User: What surface of the cell division ATP-binding protein FtsE does this 86-residue minibinder cover?

Target: MIQFQHVFKSYGQGANILADINFSIAPGEFVFVSGPSGAGKSTLLKLIGGLEAPTRGSVIVKGQHMDQIGSRARPYLRRAVGVILQNMHLLYDRSAFENVMLPLAVIGLSSDKAAARARAAIAKVGLSGKEQLNPIALSGGEQQRLAIARAIVNKPAILIADEPTANLDQASAQKILEVFRDFNRVGVTTLIASHDLELLRRHANRTLLIEPGRFKDLGTHA

Starting binder: MSEEEEKELKKLVKETLKLIDKIFKGKNDDEDDFSDELEEKYVKIKKILGKDYSEKQIRKILSKYKSKELQDKFIQLFRYLAQYYP

Predicted structure:
Amino acid sequence: MIQFQHVFKSYGQGANILADINFSIAPGEFVFVSGPSGAGKSTLLKLIGGLEAPTRGSVIVKGQHMDQIGSRARPYLRRAVGVILQNMHLLYDRSAFENVMLPLAVIGLSSDKAAARARAAIAKVGLSGKEQLNPIALSGGEQQRLAIARAIVNKPAILIADEPTANLDQASAQKILEVFRDFNRVGVTTLIASHDLELLRRHANRTLLIEPGRFKDLGTHA
Amino acid sequence: MSEEEEKELKKLVKETLKLIDKIFKGKNDDEDDFSDELEEKYVKIKKILGKDYSEKQIRKILSKYKSKELQDKFIQLFRYLAQYYP
């Protein structure tokens, strides 16, 4: 599903954020990416999502070499990988429903079919009845669940999330993780970057540890 | 920006608005007619405007061409695409 082969990433003339990263992820895995702020968690997720290219090495996602991906293949990758960044990028001048409709409009799905899918995605994240609200009227946890609904509405095979529980209370964070688990239970390969050790301990199946100049696959723990 | 870049930008915006009109009418195949073409035009427009382009610049250009409804949809789609092309 996902493979890193000797992956390096640097920005400009700076030091490598990622140095010689090697791992693979099978379909259907639920993986935490752990490490301190600035260690490269967001960079690793962006490489998987095709938002950035590696400086050296190979990133392979669903058989596509991300270092060789052209403009014609990028839309297919974007549909295959649901991406939730630390800045959610919700449109605060549009309703929750309109936010979830956007990925469907980009792929040209008819308005009637898109509306049905958008309503279903909103229901799956527990926001039934709130479709017409602007994100301003939603709690932080509800806004995060809305971002998840938008990321899954195209039914991706892979879901990546960068600190999706940051700045949420424990109850809200738990609800967010259960949403990710629900999608993982139906086969979605899931990666979550987090520095919250308590959440990792309670929910992790497999952990990848990223530290400055260091990477470890800590494996599965029960 | 140069006069050549301004002419190209206006052409790209006009072409993008036609594409958006097709997207929201929902009459096209979803594989190659929209995603490929829309993202290509987004990248070209972003290249002309630069890394720190403003939504205000885009709205000023859009005000000359199409209905406010299409202008709003243009902005919505470009905000959504921006997260994939930092």

Expert: It covers a hydrophobic stretch of FtsE, including Leu102, Pro103, Ala105 and Val106, and the following loop at Gly108. Around this lie the target's Arg78 and Arg79 and a loop carrying Leu91, Asp93 and Arg94. All structures and binding effects here are computed, not measured.

User: What does the binder mutant Gln76Trp/Gln83Thr do? Gln76 rests against target Arg94, and Gln83 against target His89.

Expert: It ranks about level with the start, which remains the parent sequence, the one that receives further edits. Both contacts persist, and Trp76 also reaches target Leu91, to no evident benefit.

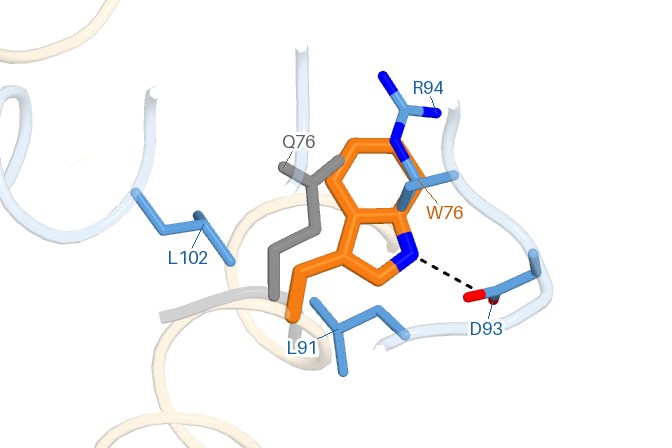
Gln76Trp near target Leu91 and Arg94, with the old side chain gray, the new one orange and target residues blue. Only one of the repeated predictions is pictured each time, with dashes for its possible hydrogen bonds; the text follows the consensus of the predictions, so the two can differ.

User: And Asp30Ser/Pro86Leu? These loop residues graze target Leu109 and Leu51, respectively.

Expert: Predicted affinity is essentially unchanged, and the parent sequence stays. The mutant cannot be placed reliably, so contacts offer no explanation.

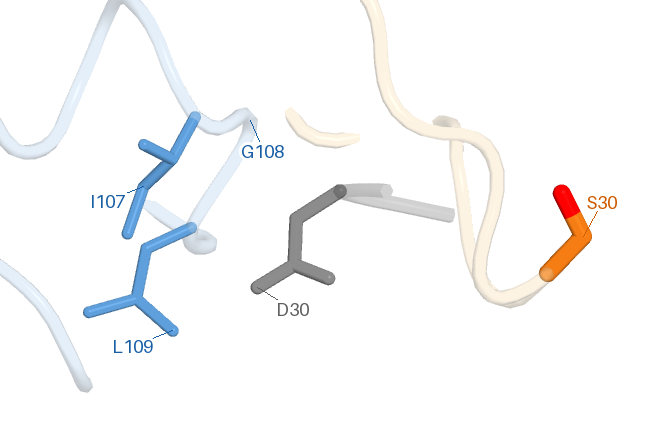
Asp30Ser, laid onto the parent's pose, near target Gly108 and Leu109.

User: What about Arg79Met/Tyr80Arg? Binder Arg79 touches target Leu91 and forms a salt bridge with Asp93, while Tyr80 lies on target Leu102, Pro103 and Val106.

Expert: This mutant ranks lower. Its pose is uncertain, but removing a salt bridge and bringing charge to a hydrophobic patch could both hurt.

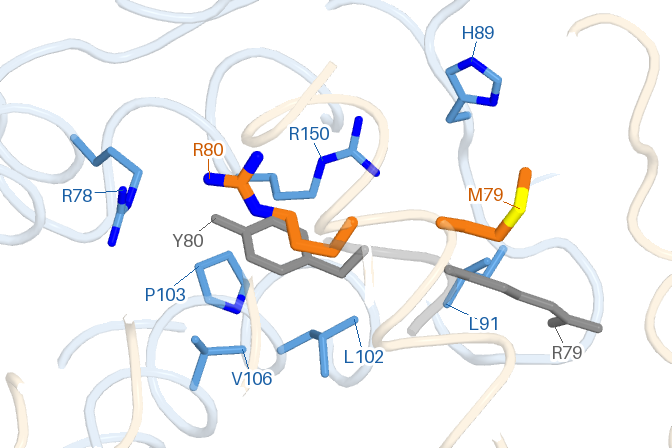
Arg79Met/Tyr80Arg with target Leu91, Leu102, Pro103 and Val106.

User: How does Gln76Phe/Tyr84Phe fare? Gln76 meets target Arg94, and Tyr84 meets target Arg78.

Expert: It performs much like the parent sequence in silico and is not kept. Phe76 adds target Leu91 and Asp93, Phe84 adds target Leu51, and binder Asp36 reaches target Pro75. More contact need not improve a design.

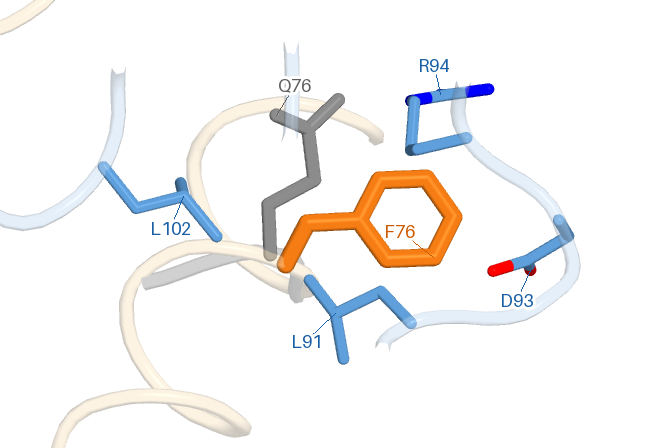
Gln76Phe beside target Leu91, Asp93 and Arg94.

User: And Ile23Phe/Asp30Asn? Ile23 sits against target Ala105, and Asp30 skims target Leu109.

Expert: Predicted affinity is lower. No dependable pose emerges, though the ring may be too bulky for the isoleucine's place.

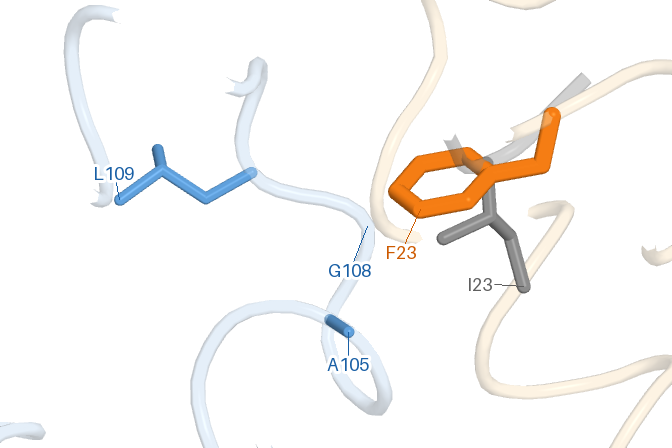
Ile23Phe near target Ala105, Gly108 and Leu109.

User: What of Phe34Leu/Arg79Leu? Phe34 covers target Gly108, and binder Arg79 pairs with target Asp93.

Expert: It underperforms in silico, with its placement unresolved. Both mutants lacking binder Arg79 fall behind, suggesting that the salt bridge matters, although neither isolates it.

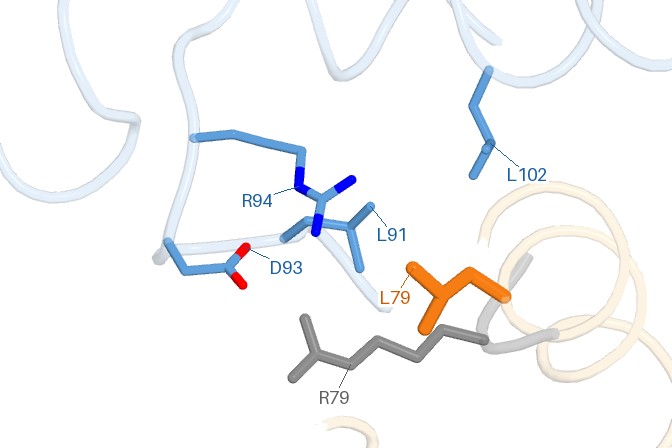
Arg79Leu beside target Leu91, Asp93 and Arg94.

User: And Glu31Leu/Ser35Val? Glu31 has no steady partner, while Ser35 hydrogen-bonds to target Arg79.

Expert: This is expected to be a weaker binder. The geometry is uncertain, but valine lacks serine's hydroxyl, and losing an acid may be unhelpful near an arginine-rich surface.

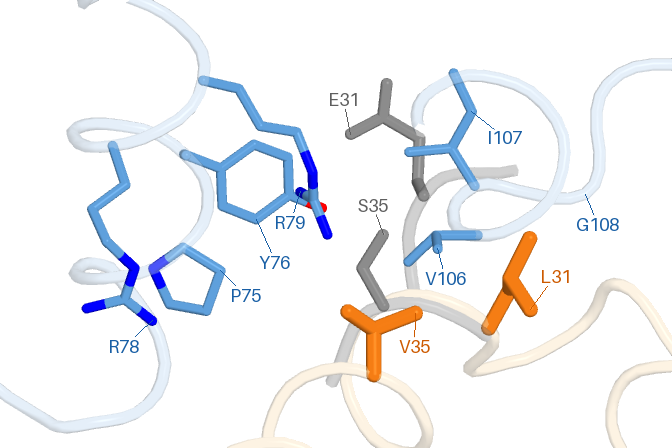
Glu31Leu/Ser35Val with target Arg78, Arg79 and Ile107.

User: What about Asp32Phe/Gln76Ser? Asp32 makes no lasting contact, and Gln76 leans on target Arg94.

Expert: It ranks far higher and becomes the parent sequence. Ser76 hydrogen-bonds to target Arg94, and Phe32 brushes target Ile107, Gly108 and Leu109. Binder Ile23 and Ser35 gain backbone-to-backbone hydrogen bonds with target Ser111 and Ile107, respectively, and Phe34 moves from target Gly108 to Ile107. The small serine may let the binder settle more closely, but either edit could be responsible.

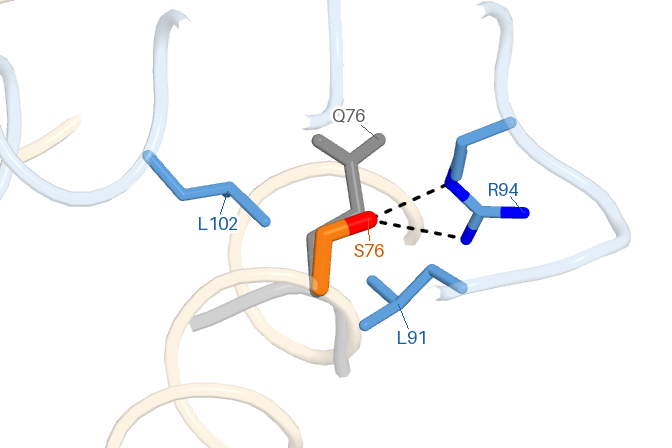
Gln76Ser with target Leu91, Arg94 and Leu102.

User: How about Phe34Trp/Leu81Pro? Phe34 now contacts target Ile107, and Leu81 contacts target Val106.

Expert: Predicted affinity is far lower. There is no trustworthy pose, but proline probably disrupts the binder's fourth helix, and tryptophan may crowd the interface.

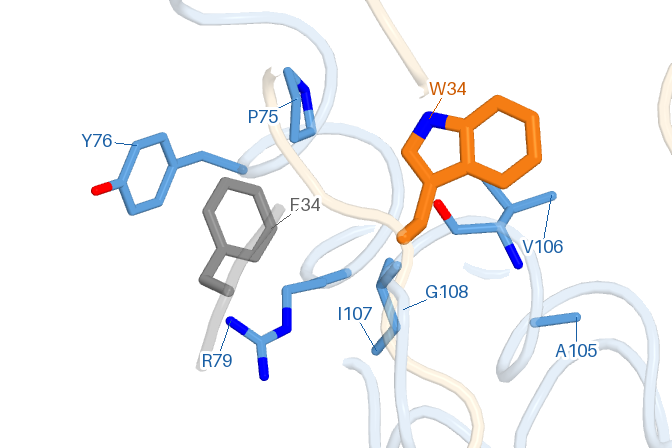
Phe34Trp, overlaid on the parent's pose, near target Val106, Ile107 and Gly108.

User: And Asp30Tyr/Ser76Val? Asp30 just reaches target Lys113, and Ser76 bonds to target Arg94.

Expert: The mutant underperforms by a wide margin in silico. Tyr30 meets target Gly108, and Val76 meets target Leu91, Arg94 and Leu102. However, binder Asp72 loses its backbone hydrogen bond to Arg94, and binder Leu77 leaves Leu102. The new packing seems a poor trade for these and serine's hydrogen bond.

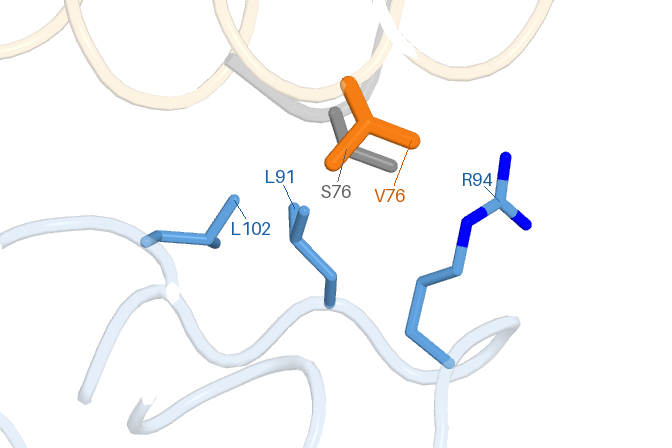
Ser76Val among target Leu91, Arg94 and Leu102.

User: What does Glu39His/Ser76Met do? Glu39 forms a salt bridge with target Arg78, and Ser76 has its bond to target Arg94.

Expert: It ranks lower. His39 touches Arg78 without the salt bridge, and Met76 lies against target Leu91, Arg94 and Leu102. The binder shifts, pairing its Asp33 with target Arg79 but losing Ile23's bond to target Ser111. The new pairing apparently cannot repay the polar contacts lost.

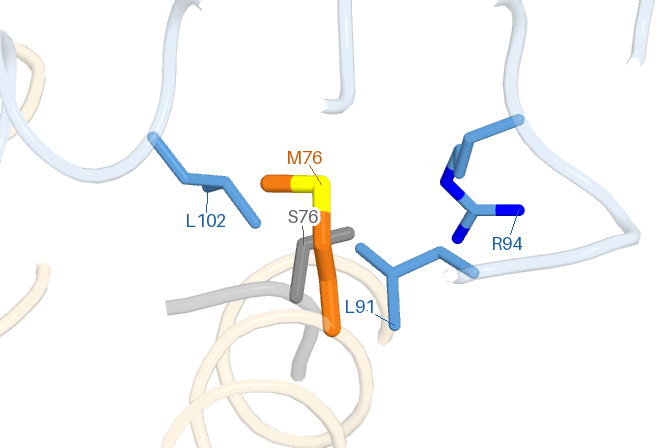
Ser76Met beside target Leu91, Arg94 and Leu102.

User: And Phe24Met/Leu77Asp? Phe24 touches target Ala105 and has a backbone hydrogen bond to Ser111, while Leu77 rests on target Leu102 and Ala105.

Expert: A much weaker binder is expected. Its position is unclear, but burying aspartate against nonpolar side chains is a likely cost.

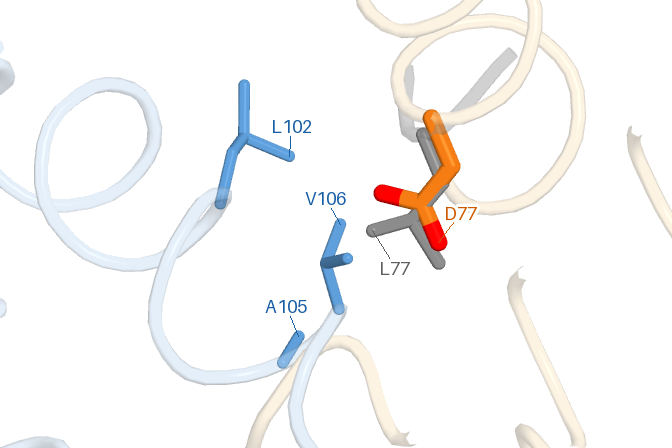
Leu77Asp, laid onto the parent's pose, with target Leu102, Ala105 and Val106.

User: What about Leu38Ile/Leu81Glu? Both leucines contact target Val106.

Expert: It ranks far lower and has no reliable pose. Glutamate probably suits that hydrophobic spot poorly, though isoleucine's branching could also contribute.

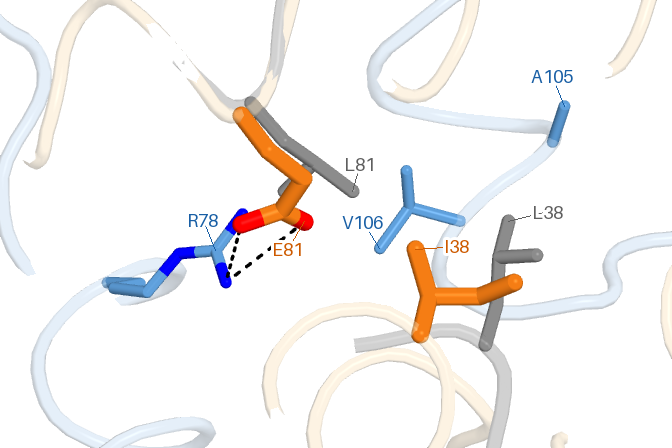
Leu38Ile/Leu81Glu near target Arg78, Ala105 and Val106.

User: And Phe24Leu/Leu38Phe? Phe24 engages target Ala105 and Ser111, and Leu38 engages target Val106.

Expert: It outperforms in silico and becomes the parent sequence. Leu24 only grazes Ser111, as Phe38 does Val106. Binder Ile23 gains contact with target Leu109 and a further hydrogen bond to Ser111, and binder Asn28 bonds to target Gly108's backbone. Phe34's packing and Ser35's backbone bond with target Ile107 are lost. The benefit may be indirect, through better seating on the target loop.

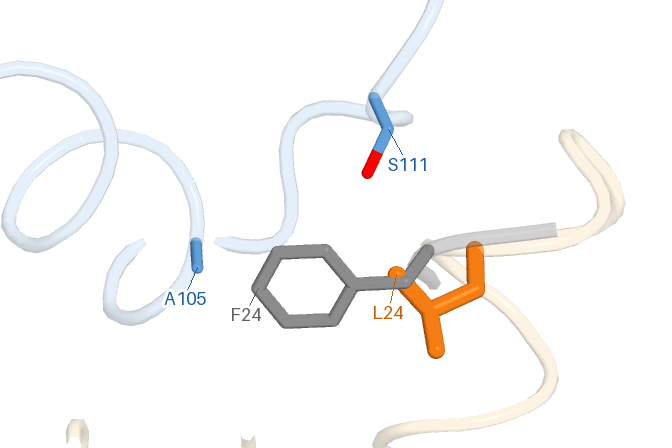
Phe24Leu beside target Ala105 and Ser111.

User: How does Leu24Phe/Phe32Tyr fare? Leu24 skims target Ser111, and Phe32 now lies on target Pro75 and Arg79.

Expert: Predicted affinity is much lower. Phe24 regains target Ala105, but Tyr32 finds no steady partner, and the contacts just gained by Ile23 and Asn28 disappear. Either the restored ring or the added hydroxyl might unseat this region.

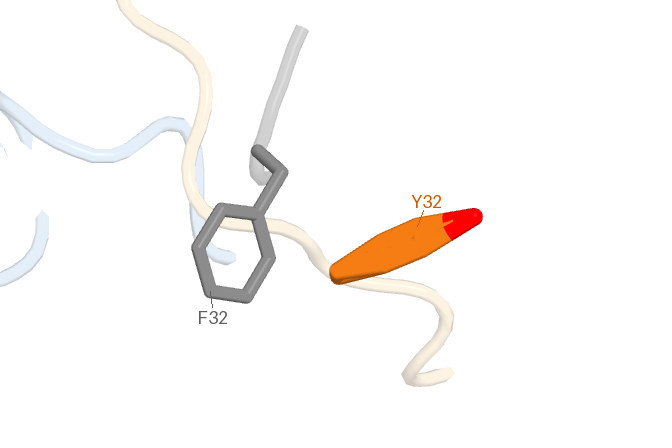
Phe32Tyr, with the old binder laid onto the new pose and no target residue near enough to draw.

User: And Leu24Gln/Ser76Gln? Leu24 lightly touches target Ser111, and Ser76 bonds to target Arg94.

Expert: This mutant is expected to be a far weaker binder. Gln24 has no stable contact, Gln76 meets target Leu91 and Arg94 without the hydrogen bond, and Ile23 loses contacts with target Ala105, Leu109 and Ser111. That fits a preference for serine at 76, though Gln24 may share the blame.

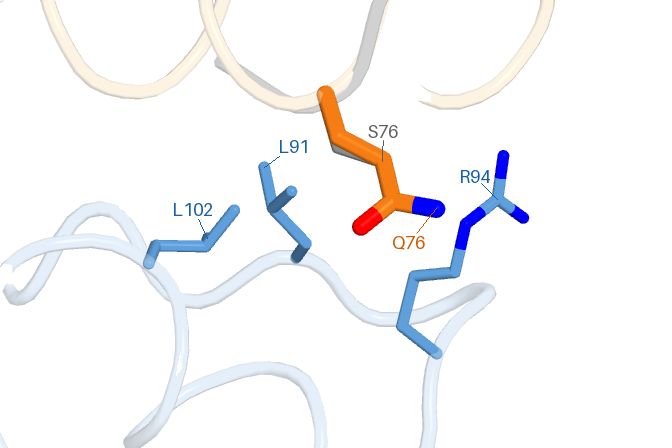
Ser76Gln with target Leu91, Arg94 and Leu102.

User: What of Phe34Tyr/Ser76Phe? Phe34 is back on target Gly108, and Ser76 holds target Arg94.

Expert: It ranks far lower. The pose is unresolved, but phenylalanine cannot supply serine's hydrogen bond, and both edits add bulk that may not fit.

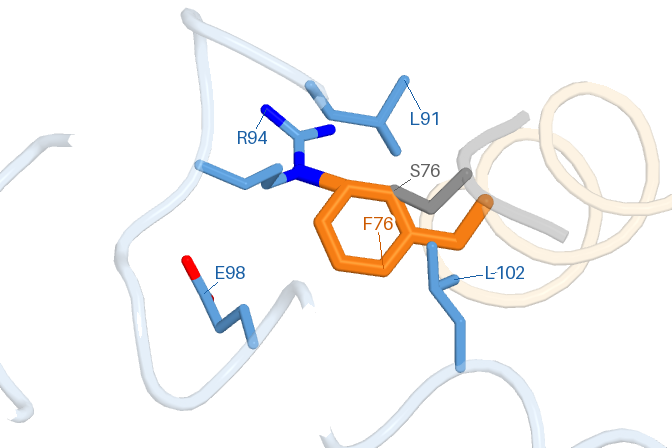
Ser76Phe near target Leu91, Arg94, Glu98 and Leu102.

User: Which design comes out best overall?

Expert: The one carrying Phe24Leu/Asp32Phe/Leu38Phe/Gln76Ser, which ranks far higher than the start and has a confidently predicted interface.

Final binder: MSEEEEKELKKLVKETLKLIDKILKGKNDDEFDFSDEFEEKYVKIKKILGKDYSEKQIRKILSKYKSKELQDKFISLFRYLAQYYP

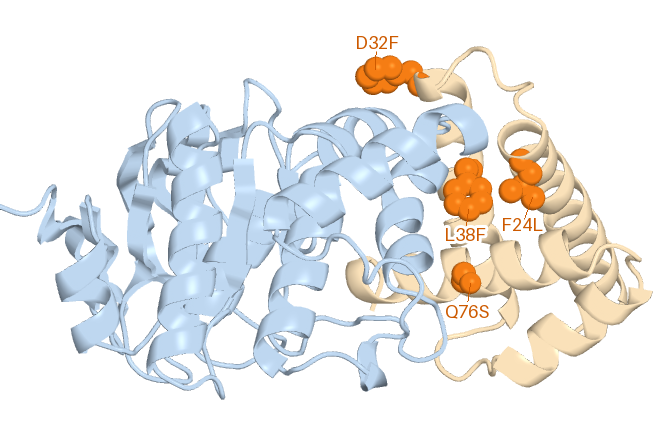
The final complex, with the target pale blue, the binder pale orange and side chains changed from the start as orange spheres.

User: So what does this target want from a binder?

Expert: The predictions favor a hydrophobic center, with binder Leu77, Tyr80 and Leu81 over the target's Leu102 to Val106 stretch. Around it they favor polar partners: binder Glu39 for target Arg78, Ser35 for target Arg79, binder Arg79 for target Asp93, and a small hydrogen-bonding serine at 76 for target Arg94. Binder Ile23 and Asn28 hold the target's Gly108 to Ser111 loop, best in the design with leucine at 24 and phenylalanine at 38, while Phe32 covers target Pro75 and Arg79 and Phe34 covers target Gly108.

Because the edits come in pairs, individual preferences remain inferences. With that caution, the predictions disfavor charge or proline in the hydrophobic center, removal of the salt bridges, and larger replacements for Ser76, even ones that touch more of the target.